Mutating an antibody Fv against a Cupriavidus DUF2622 protein

The target was a DUF2622 domain-containing protein from an unclassified Cupriavidus: MQYLVRVTIHNGTGEEYAALHKQMEAISFHRYVRDGSTGKYSVLPDATYIGERAEDGGSIRDAVSRIAATCAPAKAAPEVFVTLSSGTWWSGLRQAA

The starting binder was an antibody Fv (each chain numbered sequentially, with H: for heavy, L: for light and no prefix for the target): VH: EVQLVESGGGLVQPGGSLRLSCAASEFTVSSYYMSWVRQAPGKGLEWVSVILRSGSTHYADSVKGRFTISRDSSKNTLYLQMNSLRAEDTAVYYCARLNSSESLEYWGQGTLVTVSS VL: DIQMTQPPSPLFASVGDRVTITCRASQSVFDYLAWYQQKPGKAPKLLIYKADSLESGVPSRFSGSGSETEFTLTISSLQPDDFATYYCQQHLAYPLTFGQGTKVEIK

Predicted complex (target, then binder):
Amino acid sequence: MQYLVRVTIHNGTGEEYAALHKQMEAISFHRYVRDGSTGKYSVLPDATYIGERAEDGGSIRDAVSRIAATCAPAKAAPEVFVTLSSGTWWSGLRQAA
Amino acid sequence: EVQLVESGGGLVQPGGSLRLSCAASEFTVSSYYMSWVRQAPGKGLEWVSVILRSGSTHYADSVKGRFTISRDSSKNTLYLQMNSLRAEDTAVYYCARLNSSESLEYWGQGTLVTVSS
Amino acid sequence: DIQMTQPPSPLFASVGDRVTITCRASQSVFDYLAWYQQKPGKAPKLLIYKADSLESGVPSRFSGSGSETEFTLTISSLQPDDFATYYCQQHLAYPLTFGQGTKVEIK
Repeated sequence: MQYLVRVTIHNGTGEEYAALHKQMEAISFHRYVRDGSTGKYSVLPDATYIGERAEDGGSIRDAVSRIAATCAPAKAAPEVFVTLSSGTWWSGLRQAA
Repeated sequence: EVQLVESGGGLVQPGGSLRLSCAASEFTVSSYYMSWVRQAPGKGLEWVSVILRSGSTHYADSVKGRFTISRDSSKNTLYLQMNSLRAEDTAVYYCARLNSSESLEYWGQGTLVTVSS
Repeated sequence: DIQMTQPPSPLFASVGDRVTITCRASQSVFDYLAWYQQKPGKAPKLLIYKADSLESGVPSRFSGSGSETEFTLTISSLQPDDFATYYCQQHLAYPLTFGQGTKVEIK
């Protein structure tokens, strides 16, 4: 199933978010979307991920919450939002290099 | 019953190419995550590659850039194109179907690839 | 990459023994851990997924436990059919990784 995931690390640093992005990539969640018509990639807003995994959204939420907490152990509990994605539409996103 | 039948293994020289096939029955390959796993003689299991329902792919670092996983829905078949083969690629290659937890639920019988001068 | 470590092989046991095989992950995999059985010349067979979920058709003498980094496969009463090699595998993150295997041999 395709999911959209949004994470906030309260007062998160660039290093904490960089660690988060790396860990999310390892579980198949990317900060970019591919335009099917042009083949180009656009960068999603801060700590927004889209990806495909087979398990349910509750399992995804729990894994991401633990990952985000591990990336920022000195911070308050992270905010994590997970939703199924049946389609995507965007504007104003920067193209990936 | 779910069946996976690999074919295309054989003897090939280093630097050569080979394409493995995995014919599926009782399910549609494009509706499941499908994977290749290999086992060198007398050694353990090594994951090689996966193709997701969307067509997205992932590879082990040891094969990235040399191997390509693909599928053909009209033939209900999974493929592994192996280029620039090396001696360390010698193994039995299994295709497998992943379950909803991304565990390898169904396996084929395997096909042997031998890379030798 | 998440490394999976199993104890050195072989593990010697007799029919009727309670057999415990351990698996350790180099970082937390939560409960994303599977166990496979493989006999010589055969493909692996899934026994357990998600740490403790028994695959359909697998005898109830097999069970899994653990979470995070430490996992255990237990065979409550070893049968002659259970002499095989057992692999753990994390299924949280790519690359998917296996332990090196633990062979259960007759004592």

Every structure and every effect on binding described here was predicted by computation rather than measured.

1. The first mutant combined L:Tyr32Leu and L:Tyr94His. In the starting design, our initial reference, L:Tyr32 lay against target Glu55 and hydrogen-bonded to it, while L:Tyr94 bonded backbone to backbone with Ala26. Following these mutations, predicted binding to the target was greatly reduced. The binder could not be placed reliably. Losing the ring against Glu55 may have mattered, but the two effects could not be separated.

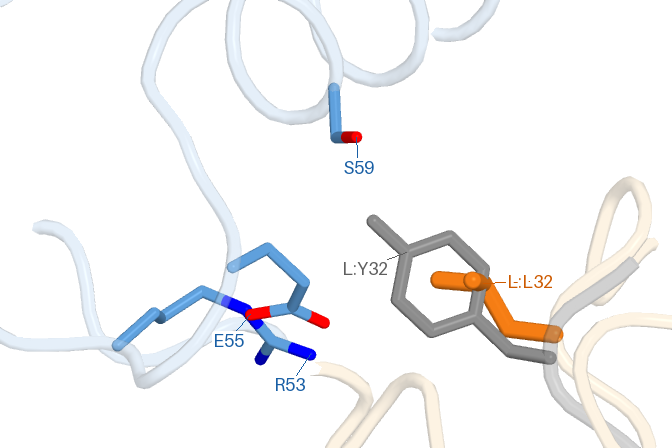
L:Tyr32Leu is shown with the old side chain in gray, the new one in orange, and target Arg53, Glu55 and Ser59 in blue. The close-ups each come from a single predicted structure, whose polar contacts are dashed; the text counts only contacts that most of the models share.

2. H:Ser54Asp replaced a serine that hydrogen-bonded to Glu52 through both side chain and backbone. The mutation left the binder's modelled hold on the target far looser than that of the reference. No trustworthy arrangement emerged, but a carboxylate placed beside Glu52 would probably repel it.

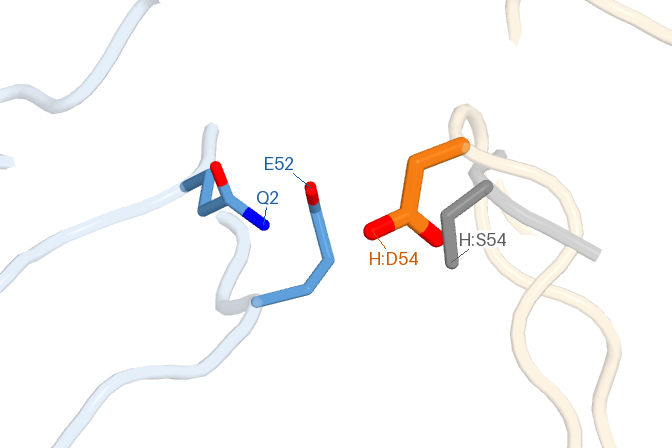
H:Ser54Asp is shown with target Gln2 and Glu52.

3. Next came H:Ser54Arg, at the same serine beside Glu52, with L:Phe30Met, where the phenylalanine rested on the helical residues Ala63, Arg66 and Ile67. Owing to this pair, the complex was predicted to strengthen, and the mutant became the reference. The methionine covered the same patch. The arginine kept the backbone bond to Glu52, lay along Glu52 and Gln2, and hydrogen-bonded to Gln2. Its longer reach plausibly helped, though either mutation could have supplied the gain.

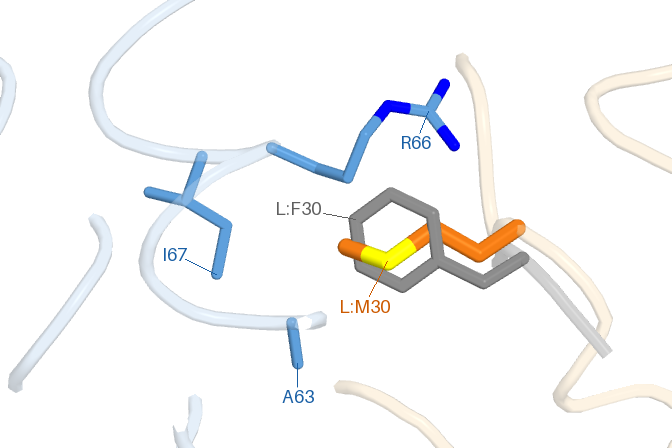
L:Phe30Met is shown with target Ala63, Arg66 and Ile67.

4. H:Tyr33Phe removed the hydroxyl from a tyrosine that covered Glu52, Arg53 and Ala54, hydrogen-bonding to Glu52 and to the backbone of the other two. For the binder carrying it, computed association was favored over the reference, and the mutation was carried forward. The ring kept its packing, H:Arg53 exchanged its backbone bond to Glu52 for a salt bridge, and H:Glu102 settled against target Arg53. Perhaps the hydroxyl's bonds had not repaid the cost of taking it out of water.

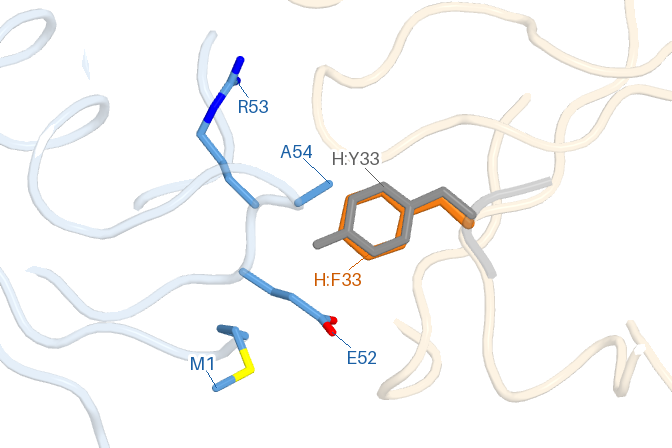
H:Tyr33Phe is shown with target Met1, Glu52, Arg53 and Ala54.

5. H:Phe33Lys and H:Arg53His changed that ring and the arginine now paired with Glu52. In this mutant, predicted recognition of the target was far poorer. There was no dependable structure to inspect, although putting a charge where a nonpolar ring had fitted was a plausible cost.

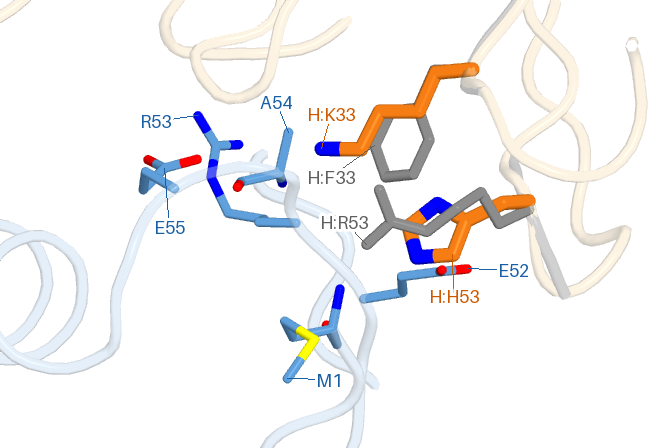
H:Phe33Lys and H:Arg53His are laid onto the reference pose, with target Met1, Glu52, Arg53, Ala54 and Glu55.

6. H:Phe33His changed the ring over Glu52, Arg53 and Ala54, while L:Tyr94Val changed the residue whose backbone bonded to Ala26. With both, the binder was expected to grip the target much less well. The valine preserved that bond, but the histidine no longer reached Glu52, and a salt bridge between H:Glu102 and target Arg53 was lost. The contacts pointed toward the smaller, more polar ring, without clearing the valine.

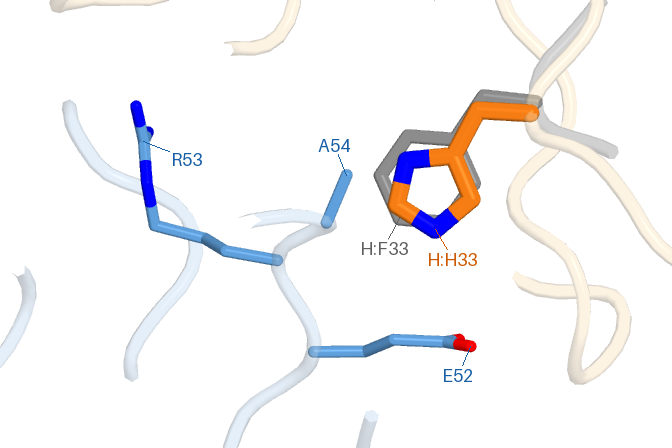
H:Phe33His is shown with target Glu52, Arg53 and Ala54.

7. L:Met30Trp replaced the methionine lying on Ala63, Arg66 and Ile67. Following this mutation, computed binding fell sharply. The binder's position became uncertain. Since phenylalanine and methionine had both fitted here, tryptophan was probably too bulky for the space against the helix.

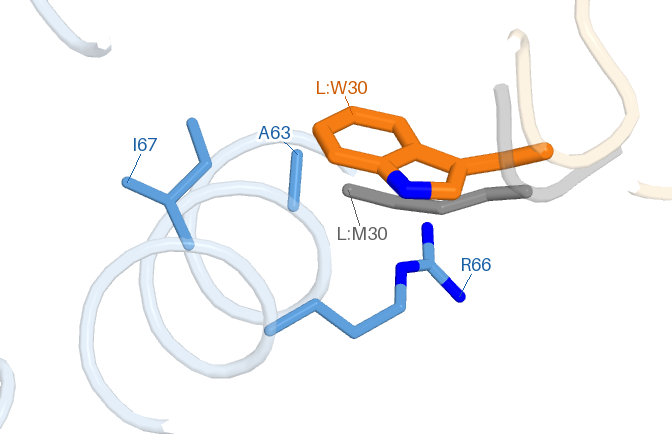
L:Met30Trp is shown with target Ala63, Arg66 and Ile67.

8. H:Arg53Lys exchanged the arginine salt-bridged to Glu52 for another positive residue. It left the predicted hold on the target about as it was, and the reference stayed. The lysine only grazed Glu52, suggesting that this salt bridge contributed little.

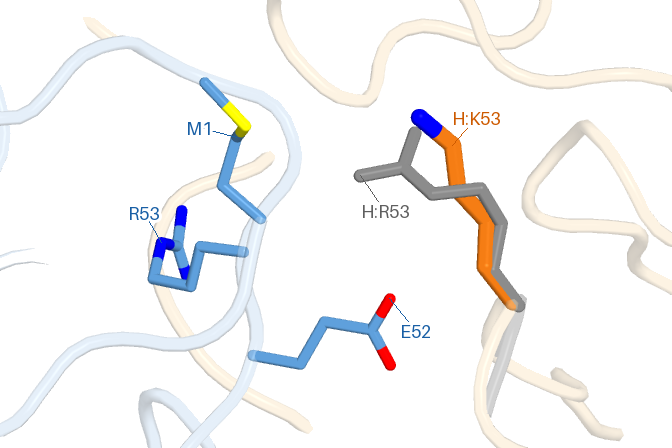
H:Arg53Lys is shown with target Met1, Glu52 and Arg53.

9. H:Ser100Thr and L:Tyr32Phe altered partners of Glu55: the serine bonded to it backbone to backbone, and the tyrosine offered packing and a hydrogen bond. After these mutations, the modelled complex stayed about as stable as before, and neither was kept. The threonine retained the backbone bond, and the phenylalanine touched Glu55 and Ala63. H:Glu102 also met Glu55, and the L:His91 backbone bonded to target Arg53, so new contacts may have offset the missing hydroxyl.

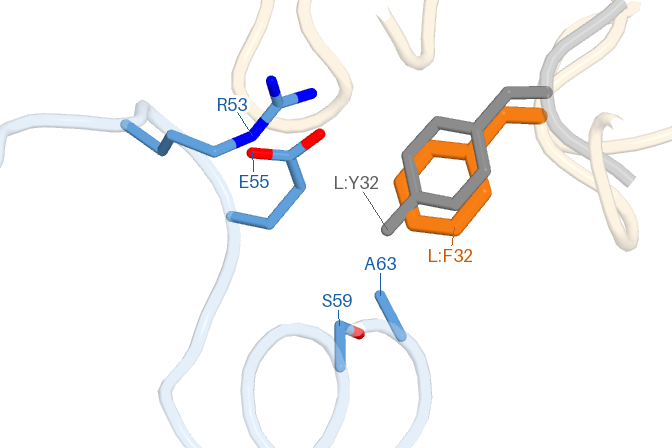
L:Tyr32Phe is shown with target Arg53, Glu55, Ser59 and Ala63.

10. H:Leu52Val and L:Met30Val shortened the leucine against Glu52 and the methionine against Ala63, Arg66 and Ile67. For the binder carrying them, predicted association was disfavored relative to the reference. H:Val52 still touched Glu52, but L:Val30 fell short of Ile67, and H:His58 lost its hydrogen bond to Ser28. A new bond from L:Gln27 to Gln23 and contact between L:Tyr32 and Ala63 apparently did not compensate. Thinner coverage of the helix was one possible cause.

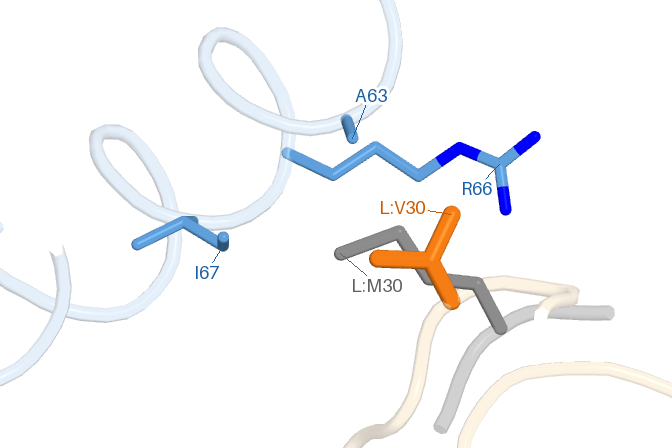
L:Met30Val is shown with target Ala63, Arg66 and Ile67.

11. H:Glu102Arg was paired with L:Leu92Phe. The glutamate, though close to the like-charged Glu55, lay against target Arg53 and Ala54, forming a salt bridge with the former and bonding to the backbone of the latter. The leucine touched Ile27, and its backbone bonded to Arg53. In this mutant, modelled recognition was poorer. H:Arg102 lost the glutamate's contacts and brought positive charge near target Arg53, a likely repulsion. L:Phe92 kept its backbone bond but moved from Ile27 to Ile67, which may also have contributed.

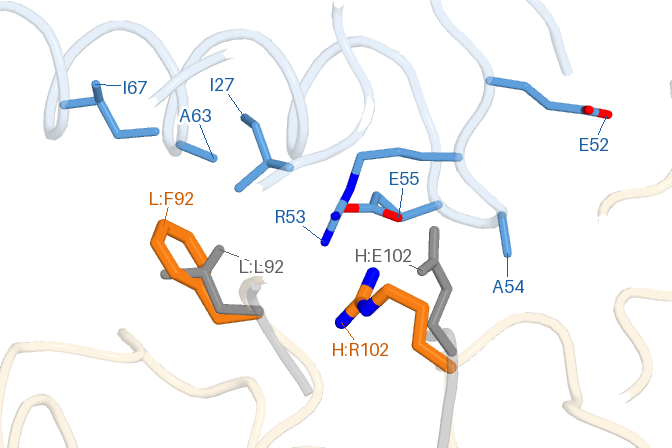
H:Glu102Arg and L:Leu92Phe are shown with target Ile27, Glu52, Arg53, Ala54, Glu55, Ala63 and Ile67.

12. H:Arg54Tyr replaced the arginine spanning Gln2 and Glu52, and H:Ser101Asn replaced a serine with no lasting target contact. With these, the binder was predicted to grip about the same, so the reference stood. The tyrosine kept the packing and backbone bond but not the hydrogen bond to Gln2, and the asparagine just brushed Ala54 and Glu55. The backbones of H:Arg53 and L:His91 gained bonds to Glu52 and Arg53, respectively. Positive charge therefore seemed dispensable at H:54.

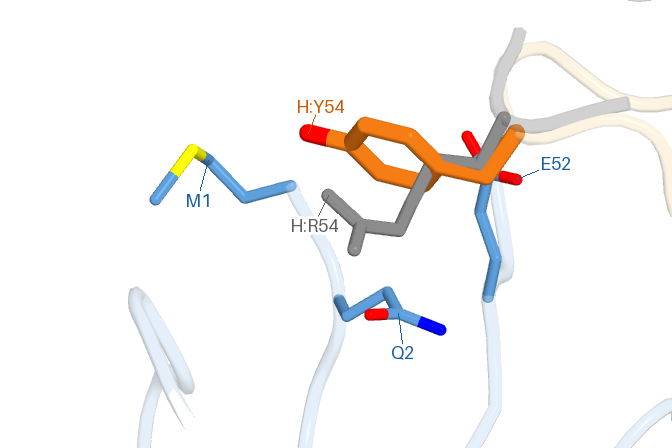
H:Arg54Tyr is shown with target Met1, Gln2 and Glu52.

13. H:Glu102Trp and L:Tyr32His changed the glutamate paired with target Arg53 and the tyrosine bonded to Glu55. Owing to these mutations, the complex weakened greatly in the prediction. No convincing binding geometry was found. Tryptophan could not have kept the salt bridge and may have crowded the site, but the histidine's share remained unknown.

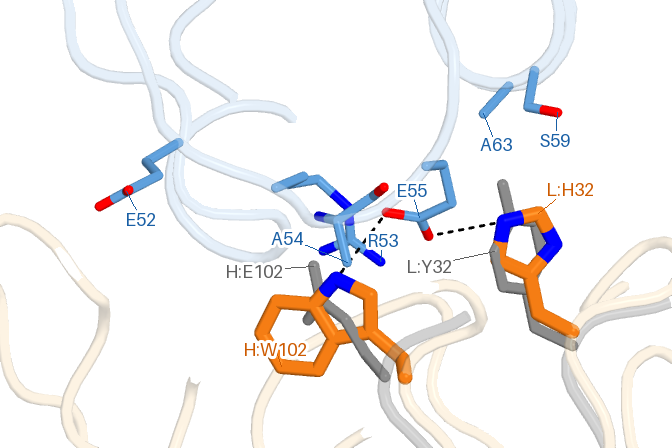
H:Glu102Trp and L:Tyr32His are shown with target Glu52, Arg53, Ala54, Glu55, Ser59 and Ala63.

14. H:Phe33Lys and H:Leu52Met replaced the ring over Glu52, Arg53 and Ala54 and the leucine against Glu52. For the binder carrying both, computed association was strongly disfavored relative to the reference. Its placement was too uncertain to read contacts from. Every mutant with lysine or histidine at H:33 had fared very poorly, suggesting a preference for a largely nonpolar ring, although each carried a second mutation.

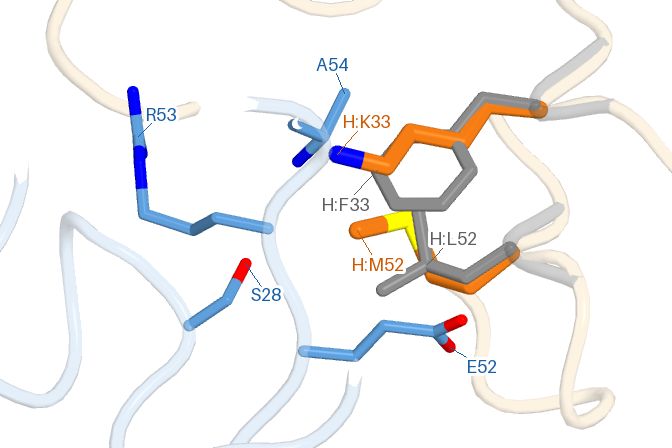
H:Phe33Lys and H:Leu52Met are laid onto the reference pose, with target Ser28, Glu52, Arg53 and Ala54.

15. H:Leu52Phe and H:His58Asn changed the leucine against Glu52 and a histidine that touched and hydrogen-bonded to Ser28. In this mutant, predicted recognition was better, and it became the reference. Yet the phenylalanine only skimmed Ser28 and Glu52, the asparagine made no consistent contact, and H:Arg53 traded its salt bridge with Glu52 for a backbone bond. The contacts did not explain the gain.

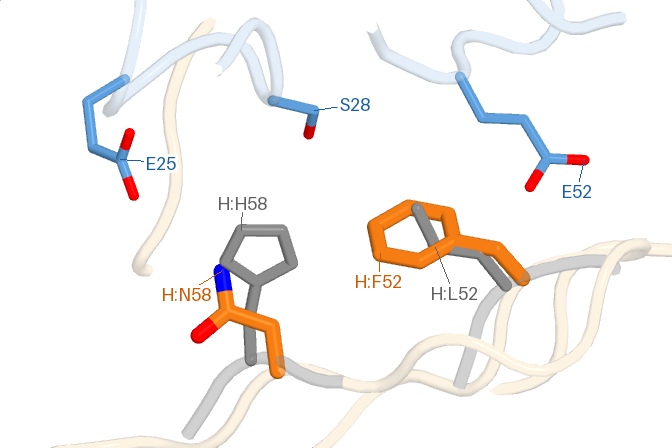
H:Leu52Phe and H:His58Asn are shown with target Glu25, Ser28 and Glu52.

16. H:Arg53Ala and L:Leu92Thr altered residues whose backbones bonded to target Glu52 and Arg53, respectively; the leucine also leaned on Ile27. With this pair, the binder was expected to grip far less well. It found no well-defined position. Either new residue could in principle make the backbone bond, so lost hydrophobic contact with Ile27 or a change in loop shape may have been responsible.

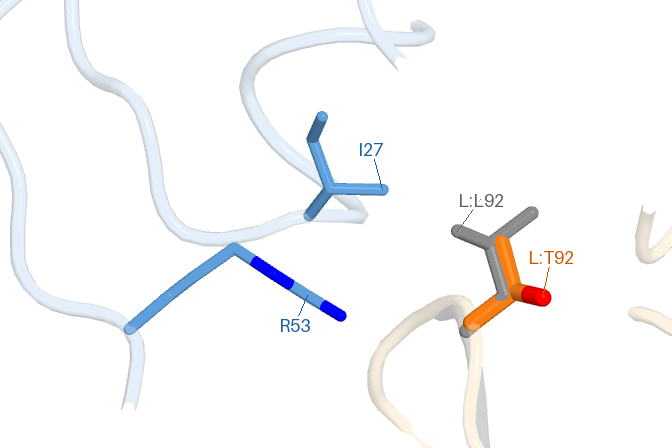
L:Leu92Thr is laid onto the reference pose, with target Ile27 and Arg53.

17. L:Tyr32Phe and L:Leu92Ile changed the tyrosine that bonded to Glu55 and rested on Glu55 and Ala63, and the leucine contacting Ile27 and Arg53. They left the modelled hold looser than that of the reference. The isoleucine kept the leucine's contacts and the L:His91 backbone gained a bond to Arg53, but the phenylalanine retained only its packing on Glu55. Because L:Tyr32Phe had been tolerated in mutant 9, isoleucine's different branching was a suspect, though the backgrounds differed.

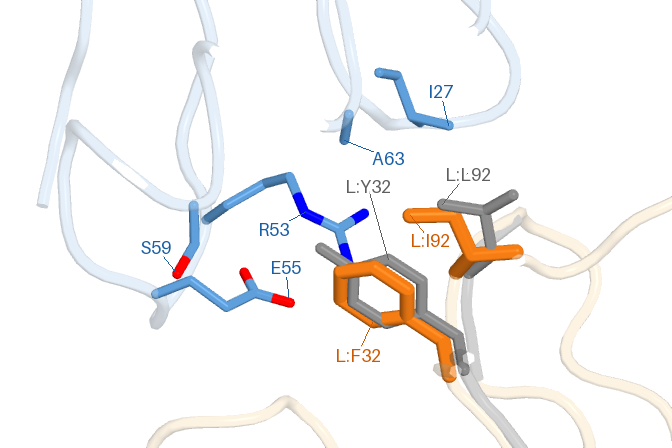
L:Leu92Ile and L:Tyr32Phe are shown with target Ile27, Arg53, Glu55, Ser59 and Ala63.

The best design was mutant 15, predicted to bind far better than the start. It carried H:Tyr33Phe, H:Leu52Phe, H:Ser54Arg, H:His58Asn and L:Phe30Met: VH: EVQLVESGGGLVQPGGSLRLSCAASEFTVSSYFMSWVRQAPGKGLEWVSVIFRRGSTNYADSVKGRFTISRDSSKNTLYLQMNSLRAEDTAVYYCARLNSSESLEYWGQGTLVTVSS VL: DIQMTQPPSPLFASVGDRVTITCRASQSVMDYLAWYQQKPGKAPKLLIYKADSLESGVPSRFSGSGSETEFTLTISSLQPDDFATYYCQQHLAYPLTFGQGTKVEIK

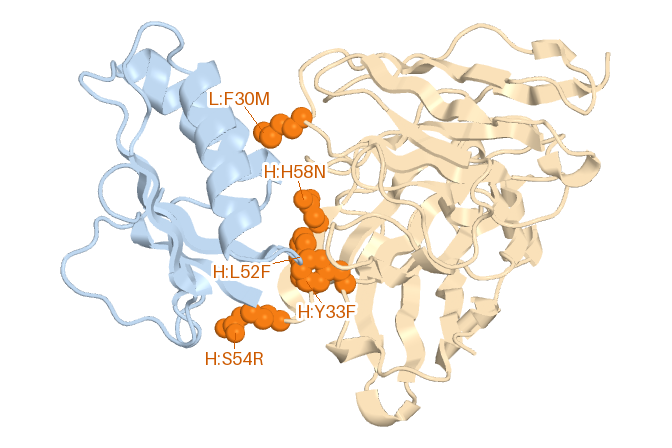
The whole final complex is shown with the target in pale blue, the binder in pale orange, and side chains that differ from the start as orange spheres.

So what did this target want from a binder? The predictions favored close coverage of the stretch from Glu52 to Glu55. That meant an aromatic ring at H:33, with phenylalanine preferred to tyrosine, and a large residue at H:54, such as arginine or tyrosine, reaching Gln2. They also favored keeping glutamate at H:102 opposite target Arg53, and tyrosine at L:32 against Glu55, where phenylalanine was tolerated in only one of two settings.

On the target's helices, the preferred designs had methionine at L:30, spanning Ala63, Arg66 and Ile67, and leucine at L:92 against Ile27. Backbone bonds from H:53, H:54, H:100, L:92 and L:94 supported the interface, as did the untested contacts of L:Glu68 with Arg66 and L:Ala93 with Ala26. H:Phe52 and H:Asn58 were favored as a pair, for no evident reason.

The clearest things to avoid, by these predictions, were aspartate at H:54 and tryptophan at L:30. Less certainly, because they appeared only in double mutants, the predictions also disfavored lysine or histidine at H:33, arginine or tryptophan at H:102, valine at L:30, leucine or histidine at L:32, and each replacement tried for L:Leu92.